Mutations in a nanobody modelled against a Vibrionaceae DUF2750 protein

The target is a DUF2750 domain-containing protein from Vibrionaceae, possibly one domain of it: MKTDQSTPVEHFVDVSRQSGTIWGLHCKDGWVICDSAIYEKTDVMPFWSSREAAARHCIDEWSEFSPMAIPLKEFVNEWLVDLSNEAVMLGPDWGSDLCGEEVEPFDLMQRYLNVANFQ

The starting binder, a nanobody numbered sequentially along its chain: QVQLQESGGGLVQAGGSLRLSCAASGGDVRLGPMAWFRQAPGKAREFAAGILRITGRTDYEDSVKGRFTISRDNAKNTMYLQMNSLKPEDTAVYYCAAAEAGKGVNLYRESDYDYWGKGTQVTVSS

A model of the two together, with the target as the first chain:
Amino acid sequence: MKTDQSTPVEHFVDVSRQSGTIWGLHCKDGWVICDSAIYEKTDVMPFWSSREAAARHCIDEWSEFSPMAIPLKEFVNEWLVDLSNEAVMLGPDWGSDLCGEEVEPFDLMQRYLNVANFQ
Amino acid sequence: QVQLQESGGGLVQAGGSLRLSCAASGGDVRLGPMAWFRQAPGKAREFAAGILRITGRTDYEDSVKGRFTISRDNAKNTMYLQMNSLKPEDTAVYYCAAAEAGKGVNLYRESDYDYWGKGTQVTVSS
């Protein structure tokens, strides 16, 4: 359900908290990683809050990839730290043009902590 | 408990090649960055090559750059070091090192690695 104040990153956080799962695209050679549309020499890794949203992108140049689940606890506690250390931005719930908002791992981590604190 | 086991060391003539392997086993801990360190006779152990888990970015000590290639196979929990154009000064014990995922590691910093192999001897004769 959409609200007037819900951003893509807010939706990503809300849905993944309810499901407990984050979805990336994976193949035998690794995970999908893209060049940033905003910053030079910067990697962005897209993630989706549902398997179906991720699966829509397994076409064309990404047809060899498939959705792979990451438990939310593992994502927040390990992946976001590693992504920050590797200087990779996150692309939450990207749509059909395979680009969108780019979020720093630390900022995303804070959003999970802030939601938990209000509940 | 995670254990790291190196293999592939040995004696080789200068100009030759060796391929080292480091297999990780045991425990349920996911590994993050991995590296090779080496210790030449009478010297401190020093960084040789490292590789990140997610991006697979690599870095090398200057004296081995262009000759050594580090790689990893995350599905097999194994790291490799292809050493080409070997020189007598490459003679050392080579140690495999790994850090836990989610720890935030400087690849060059020996103290950031949680797990270490026992080492494998590489000897390069003239």

All structures and changes in binding are predicted computationally, and none is confirmed by measurement.

1. Calculations indicate that Arg57Thr, in the binder's CDR2 loop, disfavors complex formation. Arg57 forms a salt bridge with target Asp43 and a hydrogen bond to the backbone of target Glu86, while threonine keeps no lasting contact. The short, neutral side chain probably lacks both the reach and the charge for this acidic patch. The starting design is kept.

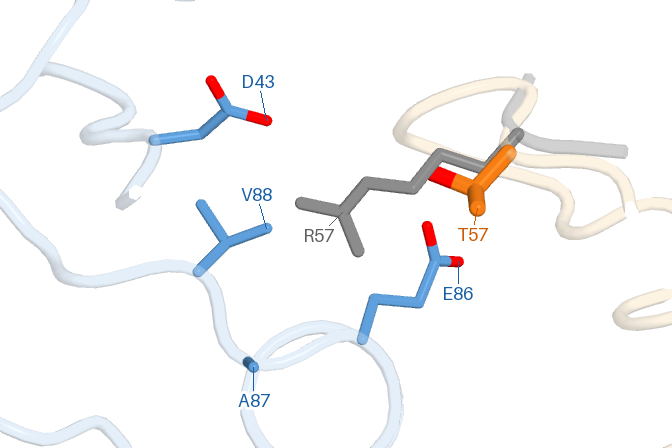
Arg57Thr near target Asp43 and Glu86, with the old side chain gray, the new one orange and target residues blue. Dashes in these pictures mark polar contacts in a single prediction; the text follows the consensus of the predictions, so the two can differ.

2. The starting binder is altered by Gly102Asp, in CDR3. Its predicted grip is thereby greatly loosened. The backbone of Gly102 hydrogen-bonds to Asp82 on a target helix, but the mutant cannot be placed reliably on the target. Aspartate adds bulk and negative charge beside an acidic residue, and either could be responsible.

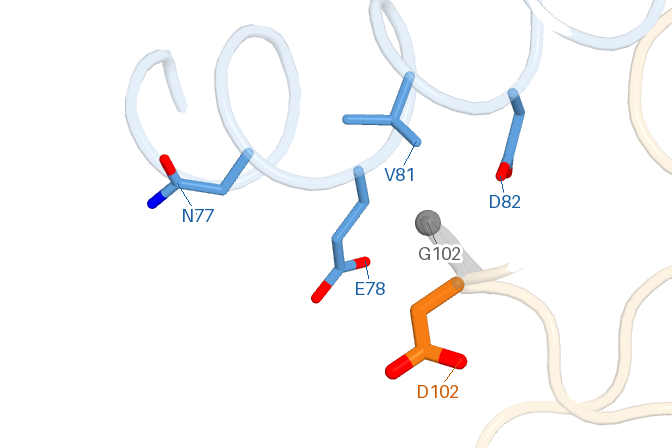
Gly102Asp with target Asn77, Glu78, Val81 and Asp82.

3. When introduced into the starting binder, Arg57His severely impairs predicted binding. No dependable complex emerges. Histidine is shorter than arginine and mostly uncharged at neutral pH, so it is probably a poor partner for target Asp43. The contacts do not explain why it fares worse than threonine.

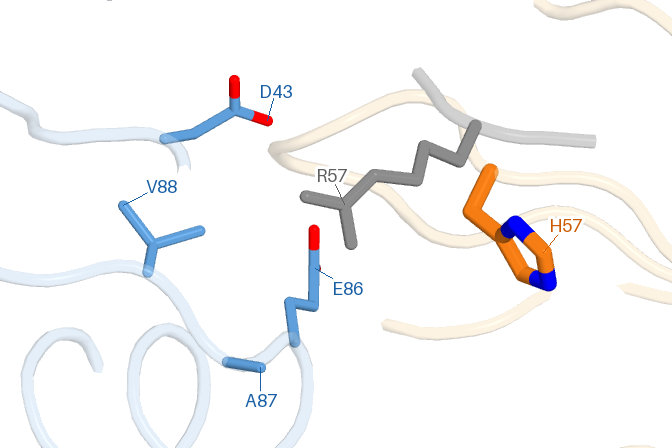
Arg57His with target Asp43, Glu86, Ala87 and Val88.

4. The Gly102Asn form of the starting binder is predicted to grip the target far less tightly. Where glycine offers a backbone hydrogen bond to target Asp82, asparagine leaves the binding arrangement uncertain. It is about the size of aspartate but neutral, so charge repulsion alone is unlikely to account for step 2.

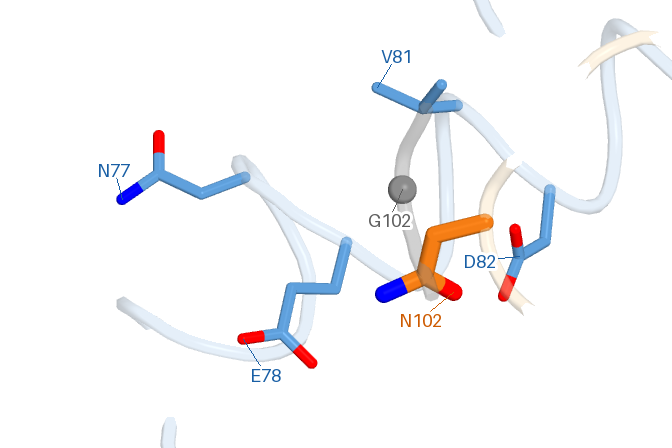
Gly102Asn with target Asn77, Glu78, Val81 and Asp82.

5. For Leu52Tyr, in CDR2, predicted binding is higher than for the starting design. Both leucine and tyrosine rest against target Glu86, so the partner is unchanged. The aromatic ring may give the glutamate side chain a broader surface to lie on, though the contacts alone do not establish this. Tyr52 is carried forward into the best design so far.

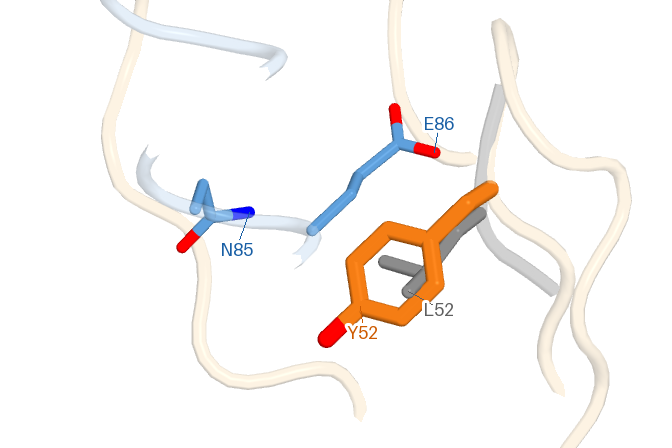
Leu52Tyr beside target Asn85 and Glu86.

6. Calculations indicate that Arg57Val, made in the Tyr52 design, disfavors complex formation. The salt bridge to target Asp43 and the hydrogen bond to the target Glu86 backbone both disappear, with nothing in their place. Valine resembles threonine in shape but is nonpolar, and their shared outcome suggests that arginine's length and charge are what count. Arg57 stays.

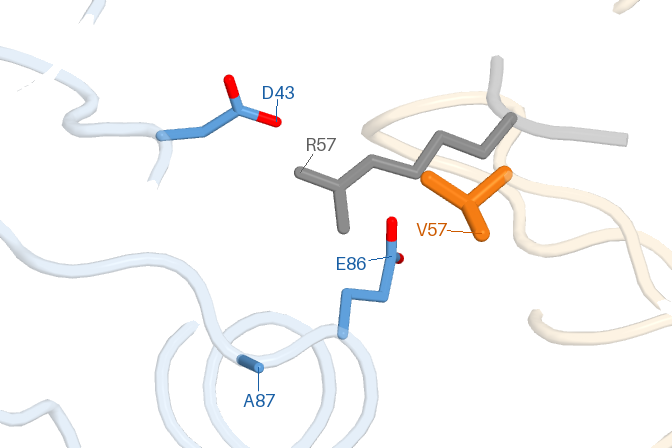
Arg57Val with target Asp43, Glu86 and Ala87.

7. The binder is altered by Gly102Asn again, now with Tyr52 present. Its modelled grip is much looser than that of the best design so far. As in step 4, a complex with a backbone hydrogen bond to target Asp82 gives way to one with no trustworthy geometry. The gain in CDR2 does not offset this change in CDR3, and glycine is retained.

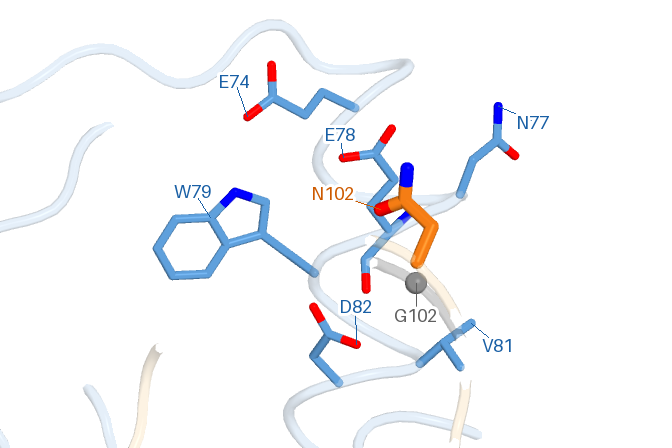
Gly102Asn overlaid on the earlier design's pose, with target Glu74, Asn77, Glu78, Trp79, Val81 and Asp82.

8. When introduced into the best design so far, Tyr52Asn is predicted to impair binding sharply. Tyrosine lies against target Glu86, whereas the asparagine variant finds no convincing position on the target. A small polar amide probably cannot supply the packing surface that tyrosine or leucine provides.

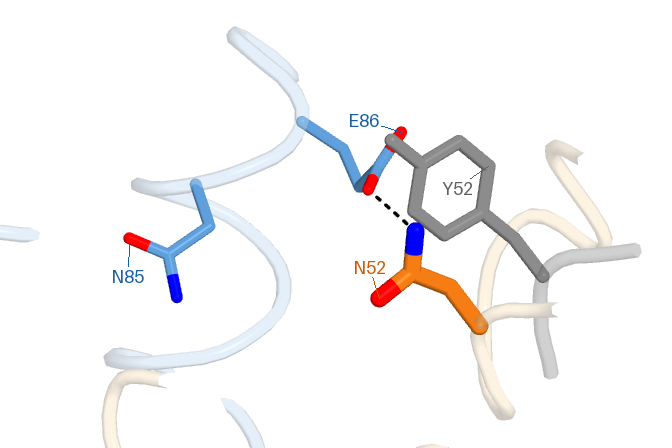
Tyr52Asn beside target Asn85 and Glu86.

9. The Tyr52Lys form of the binder grips the target far less tightly in the prediction. A positive charge might seem a natural match for target Glu86, yet no reliable complex results. Taken with step 8, this suggests that the position needs a bulky, largely nonpolar surface more than a polar or charged partner. Tyr52 remains.

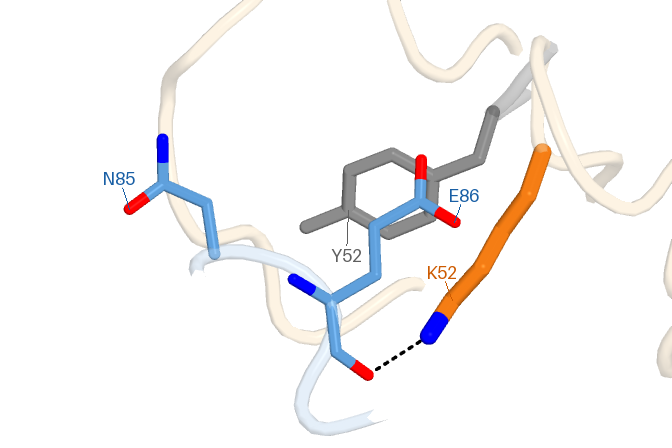
Tyr52Lys beside target Asn85 and Glu86.

10. For Gly32His, in CDR1, computed binding is higher than for the best design so far. Neither glycine nor histidine touches the target consistently at this stage. Nearby, binder Arg30 loses its packing against target Glu74 and its salt bridges to target Glu74 and Glu78. The contacts therefore do not explain the gain, although replacing a flexible glycine may restrain the loop. His32 is carried forward with Tyr52.

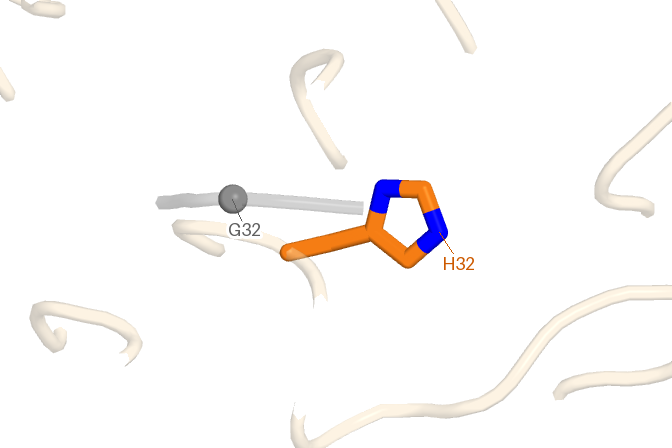
Gly32His, with no target residue close enough to be drawn.

11. Calculations indicate that Gly102Ala strongly disfavors complex formation relative to the best design so far. Adding just a methyl group to the residue that hydrogen-bonds to target Asp82 leaves the complex poorly defined. Either the close approach to the helix allows no side chain, or the loop may need a backbone conformation that only glycine adopts easily. Gly102 is kept.

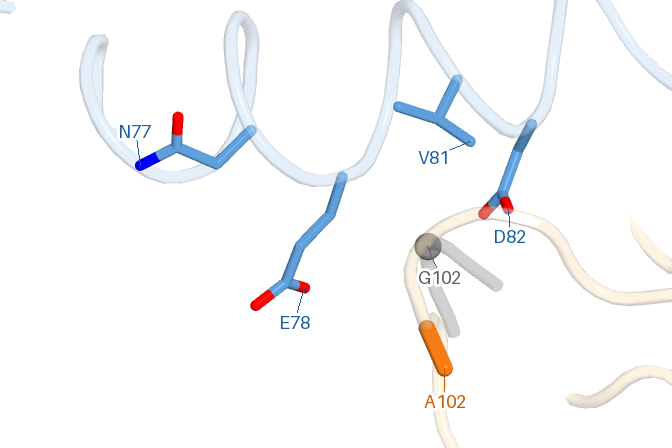
Gly102Ala with target Asn77, Glu78, Val81 and Asp82.

12. The best design so far is altered by Pro33Val, in CDR1. Its predicted grip is thereby tightened. Neither residue makes a persistent target contact, but the surrounding interface shifts. Binder Arg30 regains its packing against target Glu74 and its salt bridges to Glu74 and Glu78. Binder His32 now lies against target Asp82 and Glu86 and hydrogen-bonds to target Asn85.

In exchange, binder Arg53 loses a salt bridge it had acquired with target Asp82. Binder Ile54 gives up its packing against Asp82 and its backbone hydrogen bond to Glu86. Removing proline's ring may free CDR1 to settle against the target, which would make the benefit indirect. Val33 joins His32 and Tyr52.

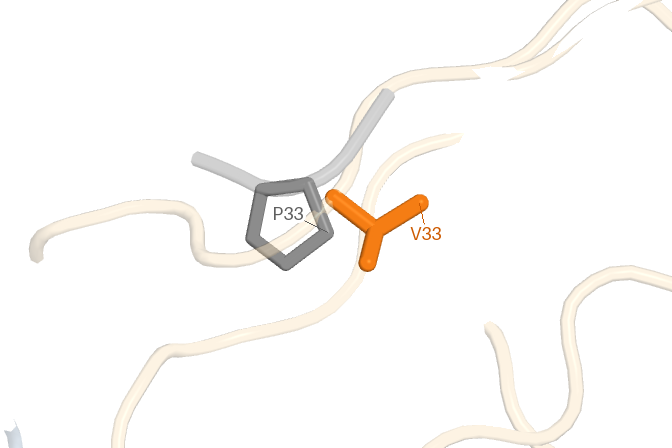
Pro33Val, with no target residue near enough to be shown.

13. When introduced into this three-mutation binder, His32Tyr impairs predicted binding. Histidine's contacts with target Asp82, Asn85 and Glu86 are lost, and tyrosine forms no stable replacements. The other shifts of step 12 also reverse: binder Arg53 and Ile54 recover their earlier contacts, while binder Arg30 lets go of target Glu74 and Glu78. The larger ring probably does not fit where the compact imidazole both packs and hydrogen-bonds. His32 stays.

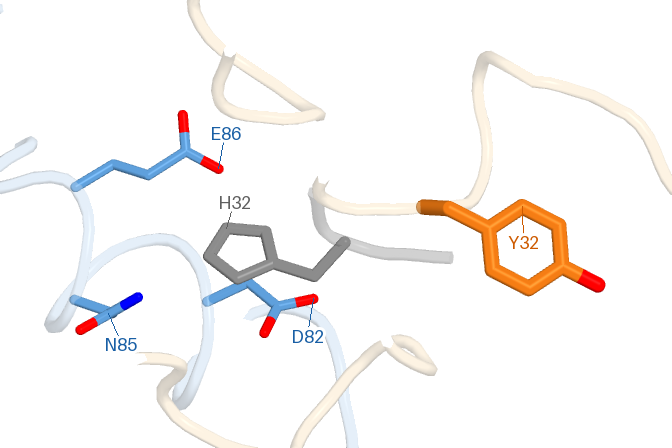
His32Tyr with target Asp82, Asn85 and Glu86.

14. The Ile54Val form of the best design so far is expected to grip the target much less tightly. In CDR2, Ile54 nestles against a hydrophobic patch formed by target Met45, Trp79 and Leu83. Valine, one carbon smaller, still touches Met45 and Trp79 but no longer reaches Leu83. So large a penalty for so small a change suggests that the patch needs to be filled closely. Ile54 is retained.

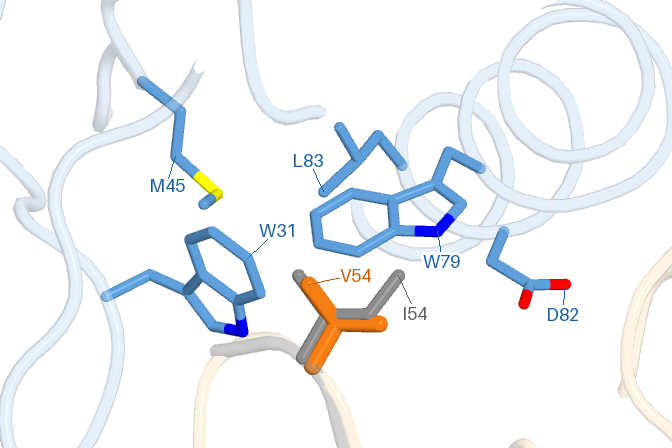
Ile54Val with target Trp31, Met45, Trp79, Asp82 and Leu83.

15. For Ile54Asp, predicted binding is far lower than for the best design so far. The mutant has no credible placement on the target. Aspartate is smaller than isoleucine and would bring a carboxylate to the nonpolar side chains of target Met45, Trp79 and Leu83. Lost packing and the cost of burying a charge probably both contribute.

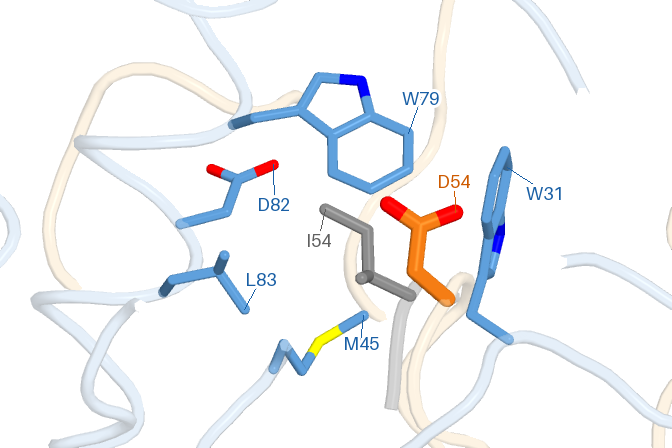
Ile54Asp overlaid on the earlier design's pose, with target Trp31, Met45, Trp79, Asp82 and Leu83.

16. Calculations indicate that Gly102Ser heavily disfavors complex formation compared with the best design so far. A serine hydroxyl could in principle hydrogen-bond to target Asp82, as the glycine backbone does, but the complex cannot be modelled with confidence. Acidic, neutral polar and nonpolar replacements all behave alike, which points to a requirement of space or backbone shape. Glycine stays.

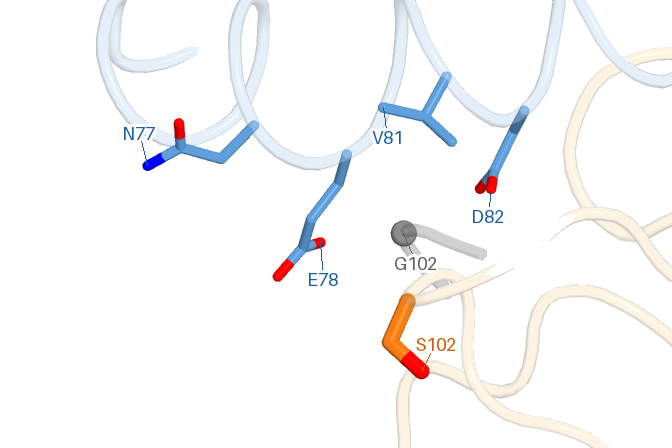
Gly102Ser overlaid on the earlier design's pose, with target Asn77, Glu78, Val81 and Asp82.

The best design overall comes from step 12 and carries Gly32His, Pro33Val and Leu52Tyr. It is predicted to bind far better than the starting design, with a confidently modelled interface.

Its sequence is: QVQLQESGGGLVQAGGSLRLSCAASGGDVRLHVMAWFRQAPGKAREFAAGIYRITGRTDYEDSVKGRFTISRDNAKNTMYLQMNSLKPEDTAVYYCAAAEAGKGVNLYRESDYDYWGKGTQVTVSS

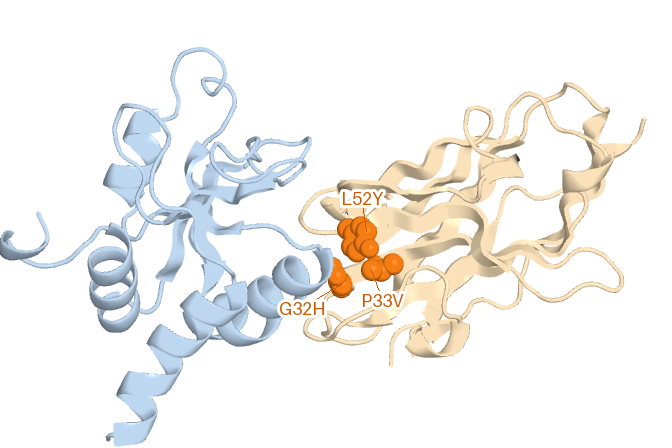
The whole final complex, with the target pale blue, the binder pale orange and the side chains that differ from the start as orange spheres.

On this target, the predictions favor a binder that fills a hydrophobic patch and meets the acidic residues around it. Binder position 54 needs isoleucine's nonpolar bulk against target Met45, Trp79 and Leu83. Position 57 favors the long, positive arginine, which in the final complex forms salt bridges with target Asp43 and Glu86. Position 52 favors a large packing surface against Glu86, with tyrosine ahead of leucine. Position 102 calls for glycine, whose backbone bonds to target Asp82. In CDR1, histidine suits position 32, contacting target Asp82, Asn85 and Glu86 once valine replaces proline at 33.

Other binder residues contribute contacts but are untested by mutation. Arg30 pairs with target Glu74 and Glu78, Thr55 touches target Ile33 and hydrogen-bonds to Glu86, Ala101 rests against Glu78, and the Val105 backbone bonds to Asn85.

The predictions argue against any of the side chains tried at binder position 102, a smaller or acidic residue at 54, a shorter, uncharged residue at 57, asparagine or lysine at 52, and tyrosine at 32.